Biochemist: The target is competence/damage-inducible protein CinA from Actinomycetes, possibly one domain of it.

Target sequence: MGRMRTEGVAALVGELAARGLSIATAESLTGGALVARLVDIPGASRVVRGGVCTYATDTKASVLSVSRERLELVGPVDEEVAKQMASGARALFGADIALSTTGVAGPGSADGHEAGTVHVACAAPGGALHRLVRIPGDRCAVRAGAVDAALALLREALDGGLL

Starting minibinder: DYDETLARLKSGMDSGADYVILPLEGDSEDELYEQFDALAAALKEHYGSDNVNVWLDESDLVGKRALVLVMAVDDDDDQ

This is the structural model for those sequences.
């Protein structure tokens, strides 16, 4: 299964370091693979504050302060939930920026959504970004693609002046 | 149009970009999904399935706007 090239991830980490920015993660379907990918890069300790995997729906509220009312209304696979997860991780870790992932890895549908349905969000001082993506393939491919979609969103945040 | 979109995606990837994002237009959600499936298949055939990831950004699918993202990726052999 392919994943973003290590030199691409190193460029993201290097740019965060060059700007004096720290990062945290809030993961669900990716199970910690997003923060692990960042940590793969030598020197990541200068920018990565940490991450949490709020895998069970209720822990999104208890750990990251995602609205319980919203979770009850729409479940965990939702744009606002993804945005609140990222905002919660920023607060929890005292980071400048945070990335979040929540969605359905499969097999089969869950929470009213088809496998491969993934929300990624980025919370930053200048605002937030979000993408709803459909990632083809099996559970492994969807989880790997979700990590890469979040990293692509980080690149957009860095290039688009939200930081 | 499909042919133009495919050519632009290839042009961006061939220039050495880590990834390319382009809009995908259609008259319906079904048409957008059919075009995406065709683009993804063509790109994976051209570059090799282990060398690209392709996904659809559905953030504004109700507006009949979608984005196709193509990313250059490394082989799993890096383990």
């Amino acid at each position: 299964m392919g994943r973003m090239r290590t030199e691409g991830v190193a460029a993201l980490v290097g740019e965060l370091a060059a700007r004096g920015l720290s990062i945290a993660t809030a993961e669900s379907l990716t199970g910690g693979a997003l923060v692990a990918r960042l940590v793969d890069i030598p020197g990541a300790s200068r920018v990565v504050r940490g991450g949490v995997c709020t895998y069970a729906t209720d822990t999104k509220a208890s750990v990251l302060s995602v609205s319980r009312e919203r979770l009850e209304l729409v479940g965990p696979v939702d744009e606002e939930v993804a945005k609140q997860m990222a905002s919660g991780a920023r607060a929890l870790f005292g980071a400048d920026i945070a990335l979040s992932t929540t969605g359905v890895a499969g097999p089969g549908s869950a929470d009213g959504h088809e496998a491969g349905t993934v929300h990624v969000a980025c919370a930053a001082p200048g605002g937030a970004l979000h993408r709803l993506v459909r990632i083809p393939g099996d559970r492994c491919a969807v989880r790997a693609g979700a990590v890469d979609a979040a990293l692509a969103l980080l690149r957009e945040a860095l290039d688009g002046g939200l930081l | 149009d499909y042919d133009e979109t495919l050519a632009r995606l290839k042009s961006g990837m061939d220039s050495g970009a880590d990834y390319v994002i382009l809009p995908l237009e259609g008259d319906s959600e079904d048409e957008l999904y059919e075009q995406f499936d065709a683009l993804a298949a063509a790109l994976k055939e051209h570059y090799g399935s282990d060398n690209v990831n392709v996904w659809l950004d559905e953030s504004d699918l109700v507006g009949k706007r979608a984005l196709v993202l193509v990313m250059a990726v490394d082989d799993d052999d890096d383990q």

The structures and binding effects described here are plausible, but they are computed, not measured.

What do the binder mutations S49A, S59T, D74G and D78N do together?

Structural biologist: They give a predicted gain, so this variant becomes the parent for the next step. Loop residue T59 keeps serine's hydrogen bonds to the backbone of target L132 and adds packing against target H130 and R131. G74 retains a backbone hydrogen bond with target R3 but gives up contact with target R5. Binder D57 and E58 lose some packing, and positions 49 and 78 have no stable contact before or after. Threonine's extra methyl may help, but its effect is not isolated.

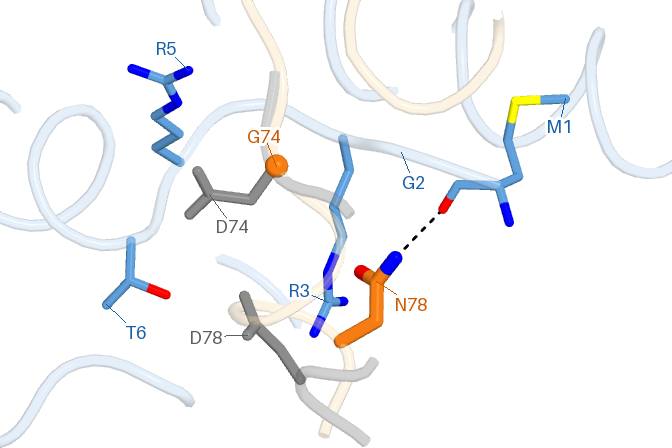
D74G and D78N are shown with target M1, G2, R3, R5 and T6, with old side chains gray, new ones orange and target residues blue. Here and below, any dashes link polar atoms that lie close in one sampled model; the description keeps to bonds found in a majority of the models.

Biochemist: What about Y2F, P23L, M71A and V73A?

Structural biologist: The calculation disfavors them. In the parent's third strand, M71 rests against target M4 and D148, and V73 against target G2 and R3, while Y2 and P23 make no lasting contact. The variant has no reliable placement, so lost packing or a disturbed fold are only possibilities.

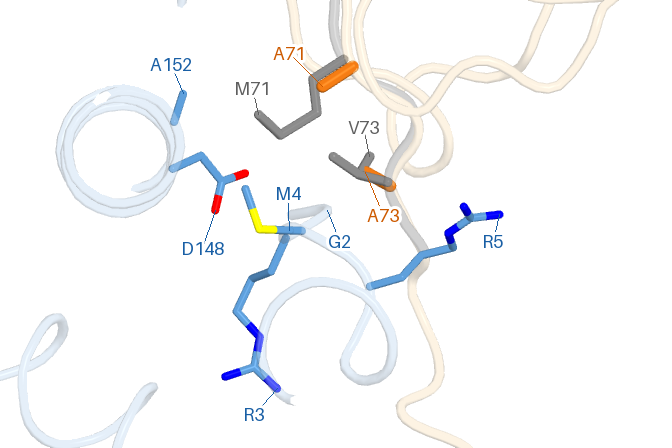
V73A and M71A are shown with target G2, R3, M4 and D148.

Biochemist: And M71A with V73L and D77A?

Structural biologist: That is a predicted loss, and the parent stays. Alanine shortens the side chain that meets target M4 and D148, leucine enlarges the one beside target G2 and R3, and binder D77 has no regular partner to lose. The variant's binding geometry is too uncertain to locate the problem.

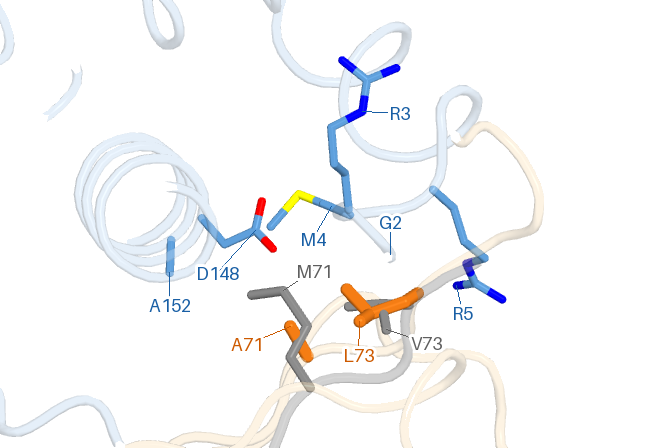
V73L and M71A appear beside target G2, R3, M4 and D148.

Biochemist: How do Y19F, L61I and D77A fare?

Structural biologist: They are expected to enhance affinity, and all three carry forward. The binder's loop residue Y19 only grazes target A152, R155 and E156, whereas F19 packs against A152 and R155. Removing the hydroxyl may let the ring settle against this helix. Binder I21 gains contact with target E156, and packing on target R131 passes from binder T59 to D57. Positions 61 and 77 make no stable contact, though they could contribute indirectly.

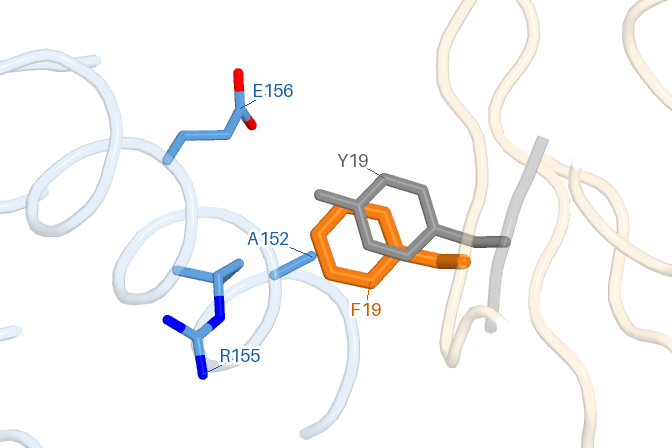
Y19F is shown with target A152, R155 and E156.

Biochemist: What happens with D60E alone?

Structural biologist: It brings a large predicted loss and is dropped. Glutamate keeps the charge and adds one methylene to this loop residue. Neither version consistently touches the target, so the contacts do not explain the result.

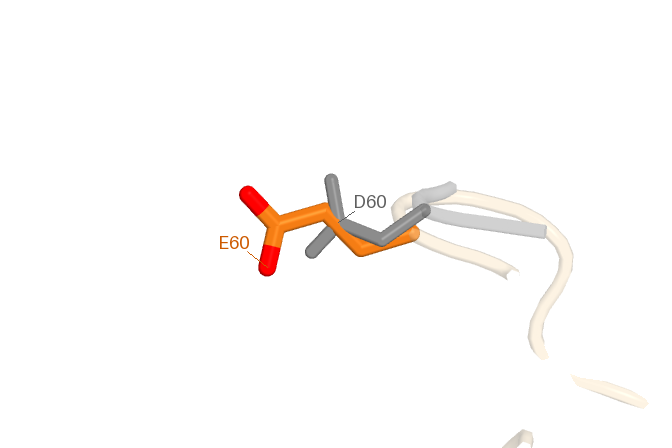
D60E is shown with no target residue near enough to draw.

Biochemist: How about E58S with L67I?

Structural biologist: The pair is expected to reduce affinity and is not kept. Binder E58, in a loop, lies against target L132 and R134 and forms a salt bridge with the latter. Serine preserves only the backbone hydrogen bond to L132, and binder I21 loses its contact with target E156. Position 67 just brushes target R131 either way, which makes the smaller side chain at 58 the likelier cause.

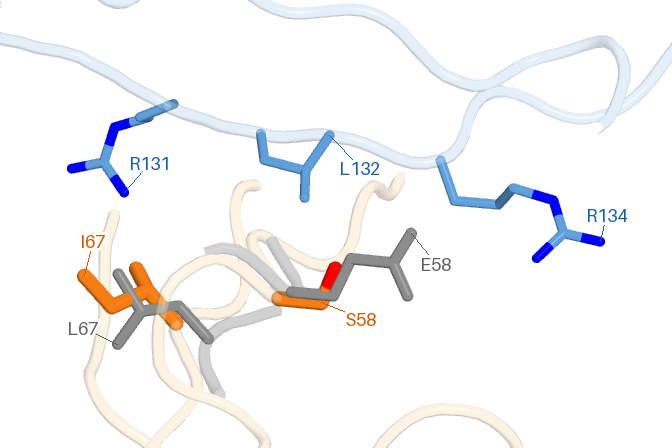
E58S and L67I appear with target R131, L132 and R134.

Biochemist: What does M71H do?

Structural biologist: It is strongly disfavored by the calculation, so methionine stays. A rigid, polar ring may fit poorly where the flexible methionine meets target M4 and D148. That is an inference, since no dependable bound structure emerges.

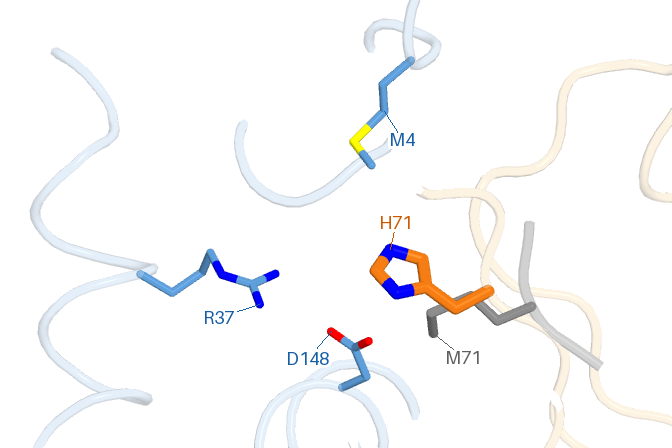
M71H is shown with target M4, R37 and D148.

Biochemist: And E58I?

Structural biologist: The calculation favors it, making this the new parent. Isoleucine keeps the backbone hydrogen bond and packing with target L132 while giving up the salt bridge and packing with target R134. Binder Y33 and F36, in the second helix, now meet target R134 and P136 respectively, and binder N53 gains a hydrogen bond to target D148. In exchange, binder F19, I21 and D57 lose packing against target R155, E156 and R131. A branched hydrocarbon suits the neighboring leucine, and the rearranged contacts appear to outweigh the lost charge pair.

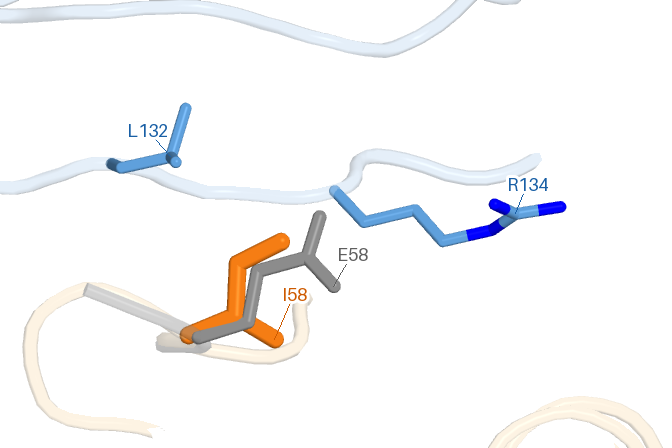
E58I is shown beside target L132 and R134.

Biochemist: What about D57V, next door?

Structural biologist: That is expected to reduce affinity sharply, and the parent stands. D57, in the binder's second strand, forms a salt bridge with target R131, which valine cannot do. The variant cannot be placed with confidence, but the result suggests this charge pair matters.

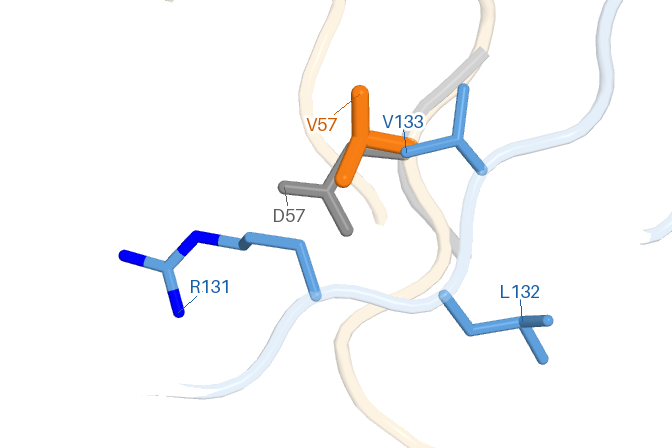
D57V appears with target R131, L132 and V133.

Biochemist: What do M71A and V73L do on this parent?

Structural biologist: They produce a predicted gain, and both are kept. A71 loses methionine's contacts with target M4 and D148. L73 only skims target R3, M4 and R5, where valine packs against G2 and R3. However, binder D18 and F19 now lie against target M4, and binder G16 makes a backbone hydrogen bond to target R5, while binder N53 releases target G2. The target's N-terminal loop seems to find a different resting place.

The same pair is disfavored in the earlier step, before Y19F, L61I and E58I are present, so its predicted effect depends on the rest of the binder.

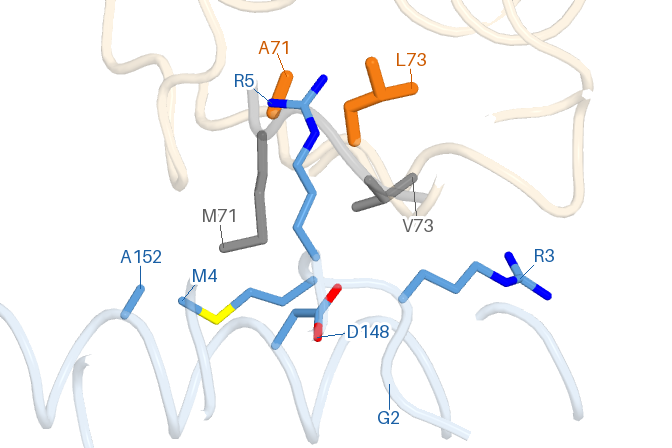
V73L and M71A are shown with target G2, R3, M4, R5 and D148.

Biochemist: How do G16K, F19Y, F36W and I58L turn out?

Structural biologist: The calculation strongly disfavors the set, which is discarded. All four alter interface residues: in the parent, G16 bonds to target R5, F19 sits against target M4, L151 and A152, F36 meets target P136, and I58 meets target L132. Added bulk, a restored hydroxyl or different branching could each upset the fit, but without a trustworthy complex none can be singled out.

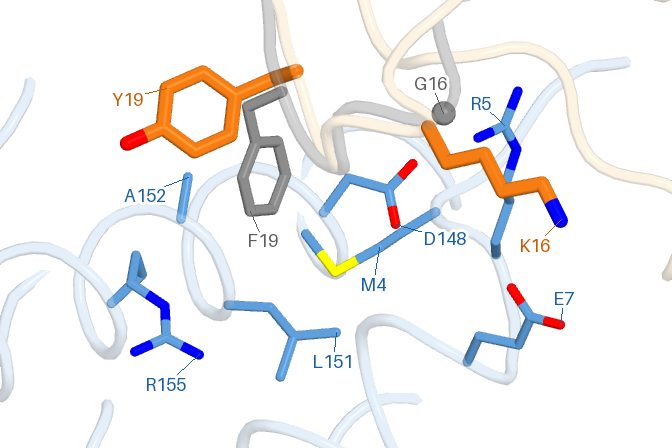
F19Y and G16K appear with target M4, R5, L151, A152 and R155.

Biochemist: What about Y33F with I58E?

Structural biologist: The predicted loss is large, so neither is retained. E58 recovers its salt bridge to target R134 and keeps the contacts with target L132, but F33 makes only glancing contact with R134, where tyrosine packs against it. This fits the earlier preference for isoleucine at 58, although losing tyrosine's hydroxyl may also cost something.

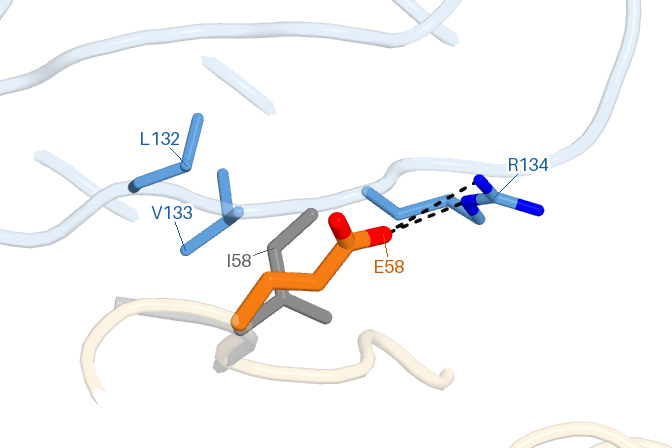
I58E is shown with target L132, V133 and R134.

Biochemist: And M13L, D57E, G74D and D75S?

Structural biologist: They are expected to reduce affinity greatly, leaving the parent unchanged. There, D57 pairs with target R131, G74 bonds to the backbone of target R3, and D75 hydrogen-bonds to target T6, while M13 has no stable partner. A longer acid at 57 or a remodelled loop at 74 and 75 could misalign these polar contacts, but the variant's own contacts are unresolved.

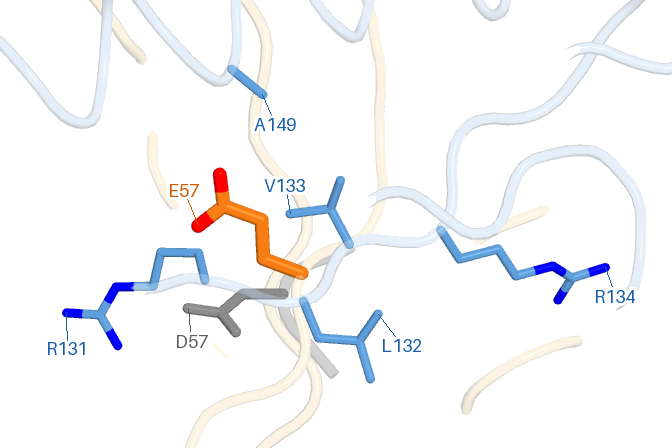
D57E is shown near target R131, L132, V133 and R134, with the variant laid onto the parent's pose.

Biochemist: What comes of G16T, A40L, D50Q and T59Y?

Structural biologist: A large predicted loss, and none carries forward. In the parent, G16 bonds to target R5, A40 lightly touches target P136, D50 makes a salt bridge and a backbone hydrogen bond to target R3, and T59 bonds to the backbone of target L132. Glutamine removes a charge, and the other three add bulk. Either could hurt, though the model offers no convincing arrangement to tell them apart.

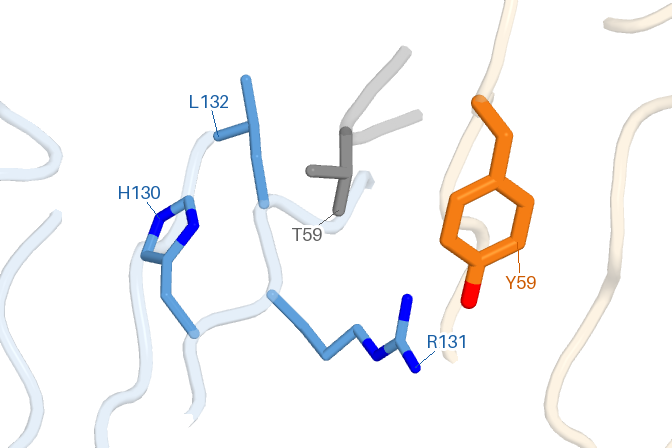
T59Y appears with target H130, R131 and L132, with the variant laid onto the parent's pose.

Biochemist: How about Y33F, A38R and I58E?

Structural biologist: They are heavily disfavored by the calculation and are set aside. The binder sits differently on the target: position 58 leaves target L132 and only grazes target M4 and D148, while position 33 loses target R134. Position 38 has no consistent contact as alanine or arginine. Adding A38R thus fails to rescue the other two mutations.

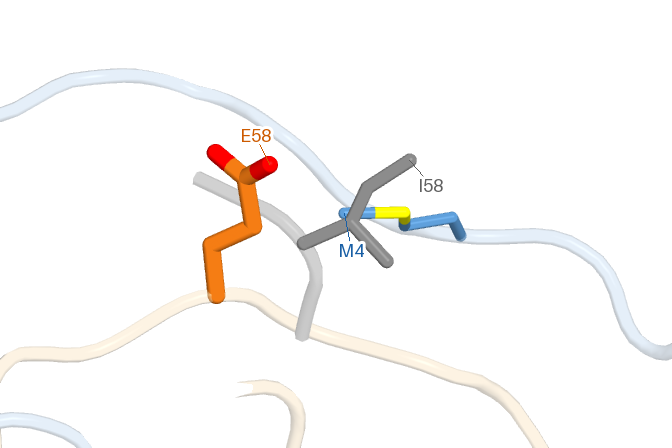
I58E is shown near target M4, with the parent laid onto the variant's pose.

Biochemist: Which design comes out best overall?

Structural biologist: The parent carrying Y19F, S49A, E58I, S59T, L61I, M71A, V73L, D74G, D77A and D78N. It shows a large predicted gain over the start, with a confidently modelled interface.

Final sequence: DYDETLARLKSGMDSGADFVILPLEGDSEDELYEQFDALAAALKEHYGADNVNVWLDITDIVGKRALVLVAALGDDANQ

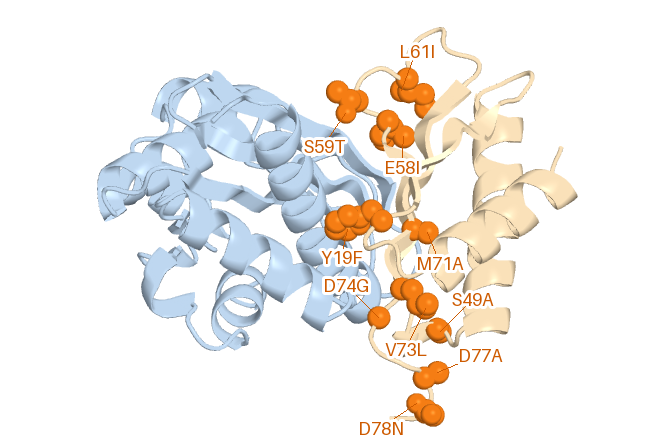
The whole final complex is shown with the target pale blue, the binder pale orange and side chains that differ from the start as orange spheres.

Biochemist: So what does this target want from a binder?

Structural biologist: The predictions favor backbone pairing of binder L56, I58 and T59 with the target strand at L132 and R134. Alongside it, they favor aspartate at 57 for target R131 and isoleucine at 58 for target L132. Binder W55 lies across target V133, I135, D148, A149 and A152, and binder N53 hydrogen-bonds to target A144 and D148, though neither binder residue is varied here.

Around that core, the favored design places aromatic rings at 19, 33 and 36, against target M4, R134 and P136 respectively. It holds the target's N-terminal segment through polar contacts from G16, D50, G74 and D75. Alanine at 71 with leucine at 73 is favored only in the later background.

The predictions argue against valine at 57, histidine at 71 and glutamate at 60, and against choosing glutamate over isoleucine at 58 for its salt bridge. Bulkier residues at 16, 36, 40 and 59 also warrant caution, although they are disfavored only as parts of combinations.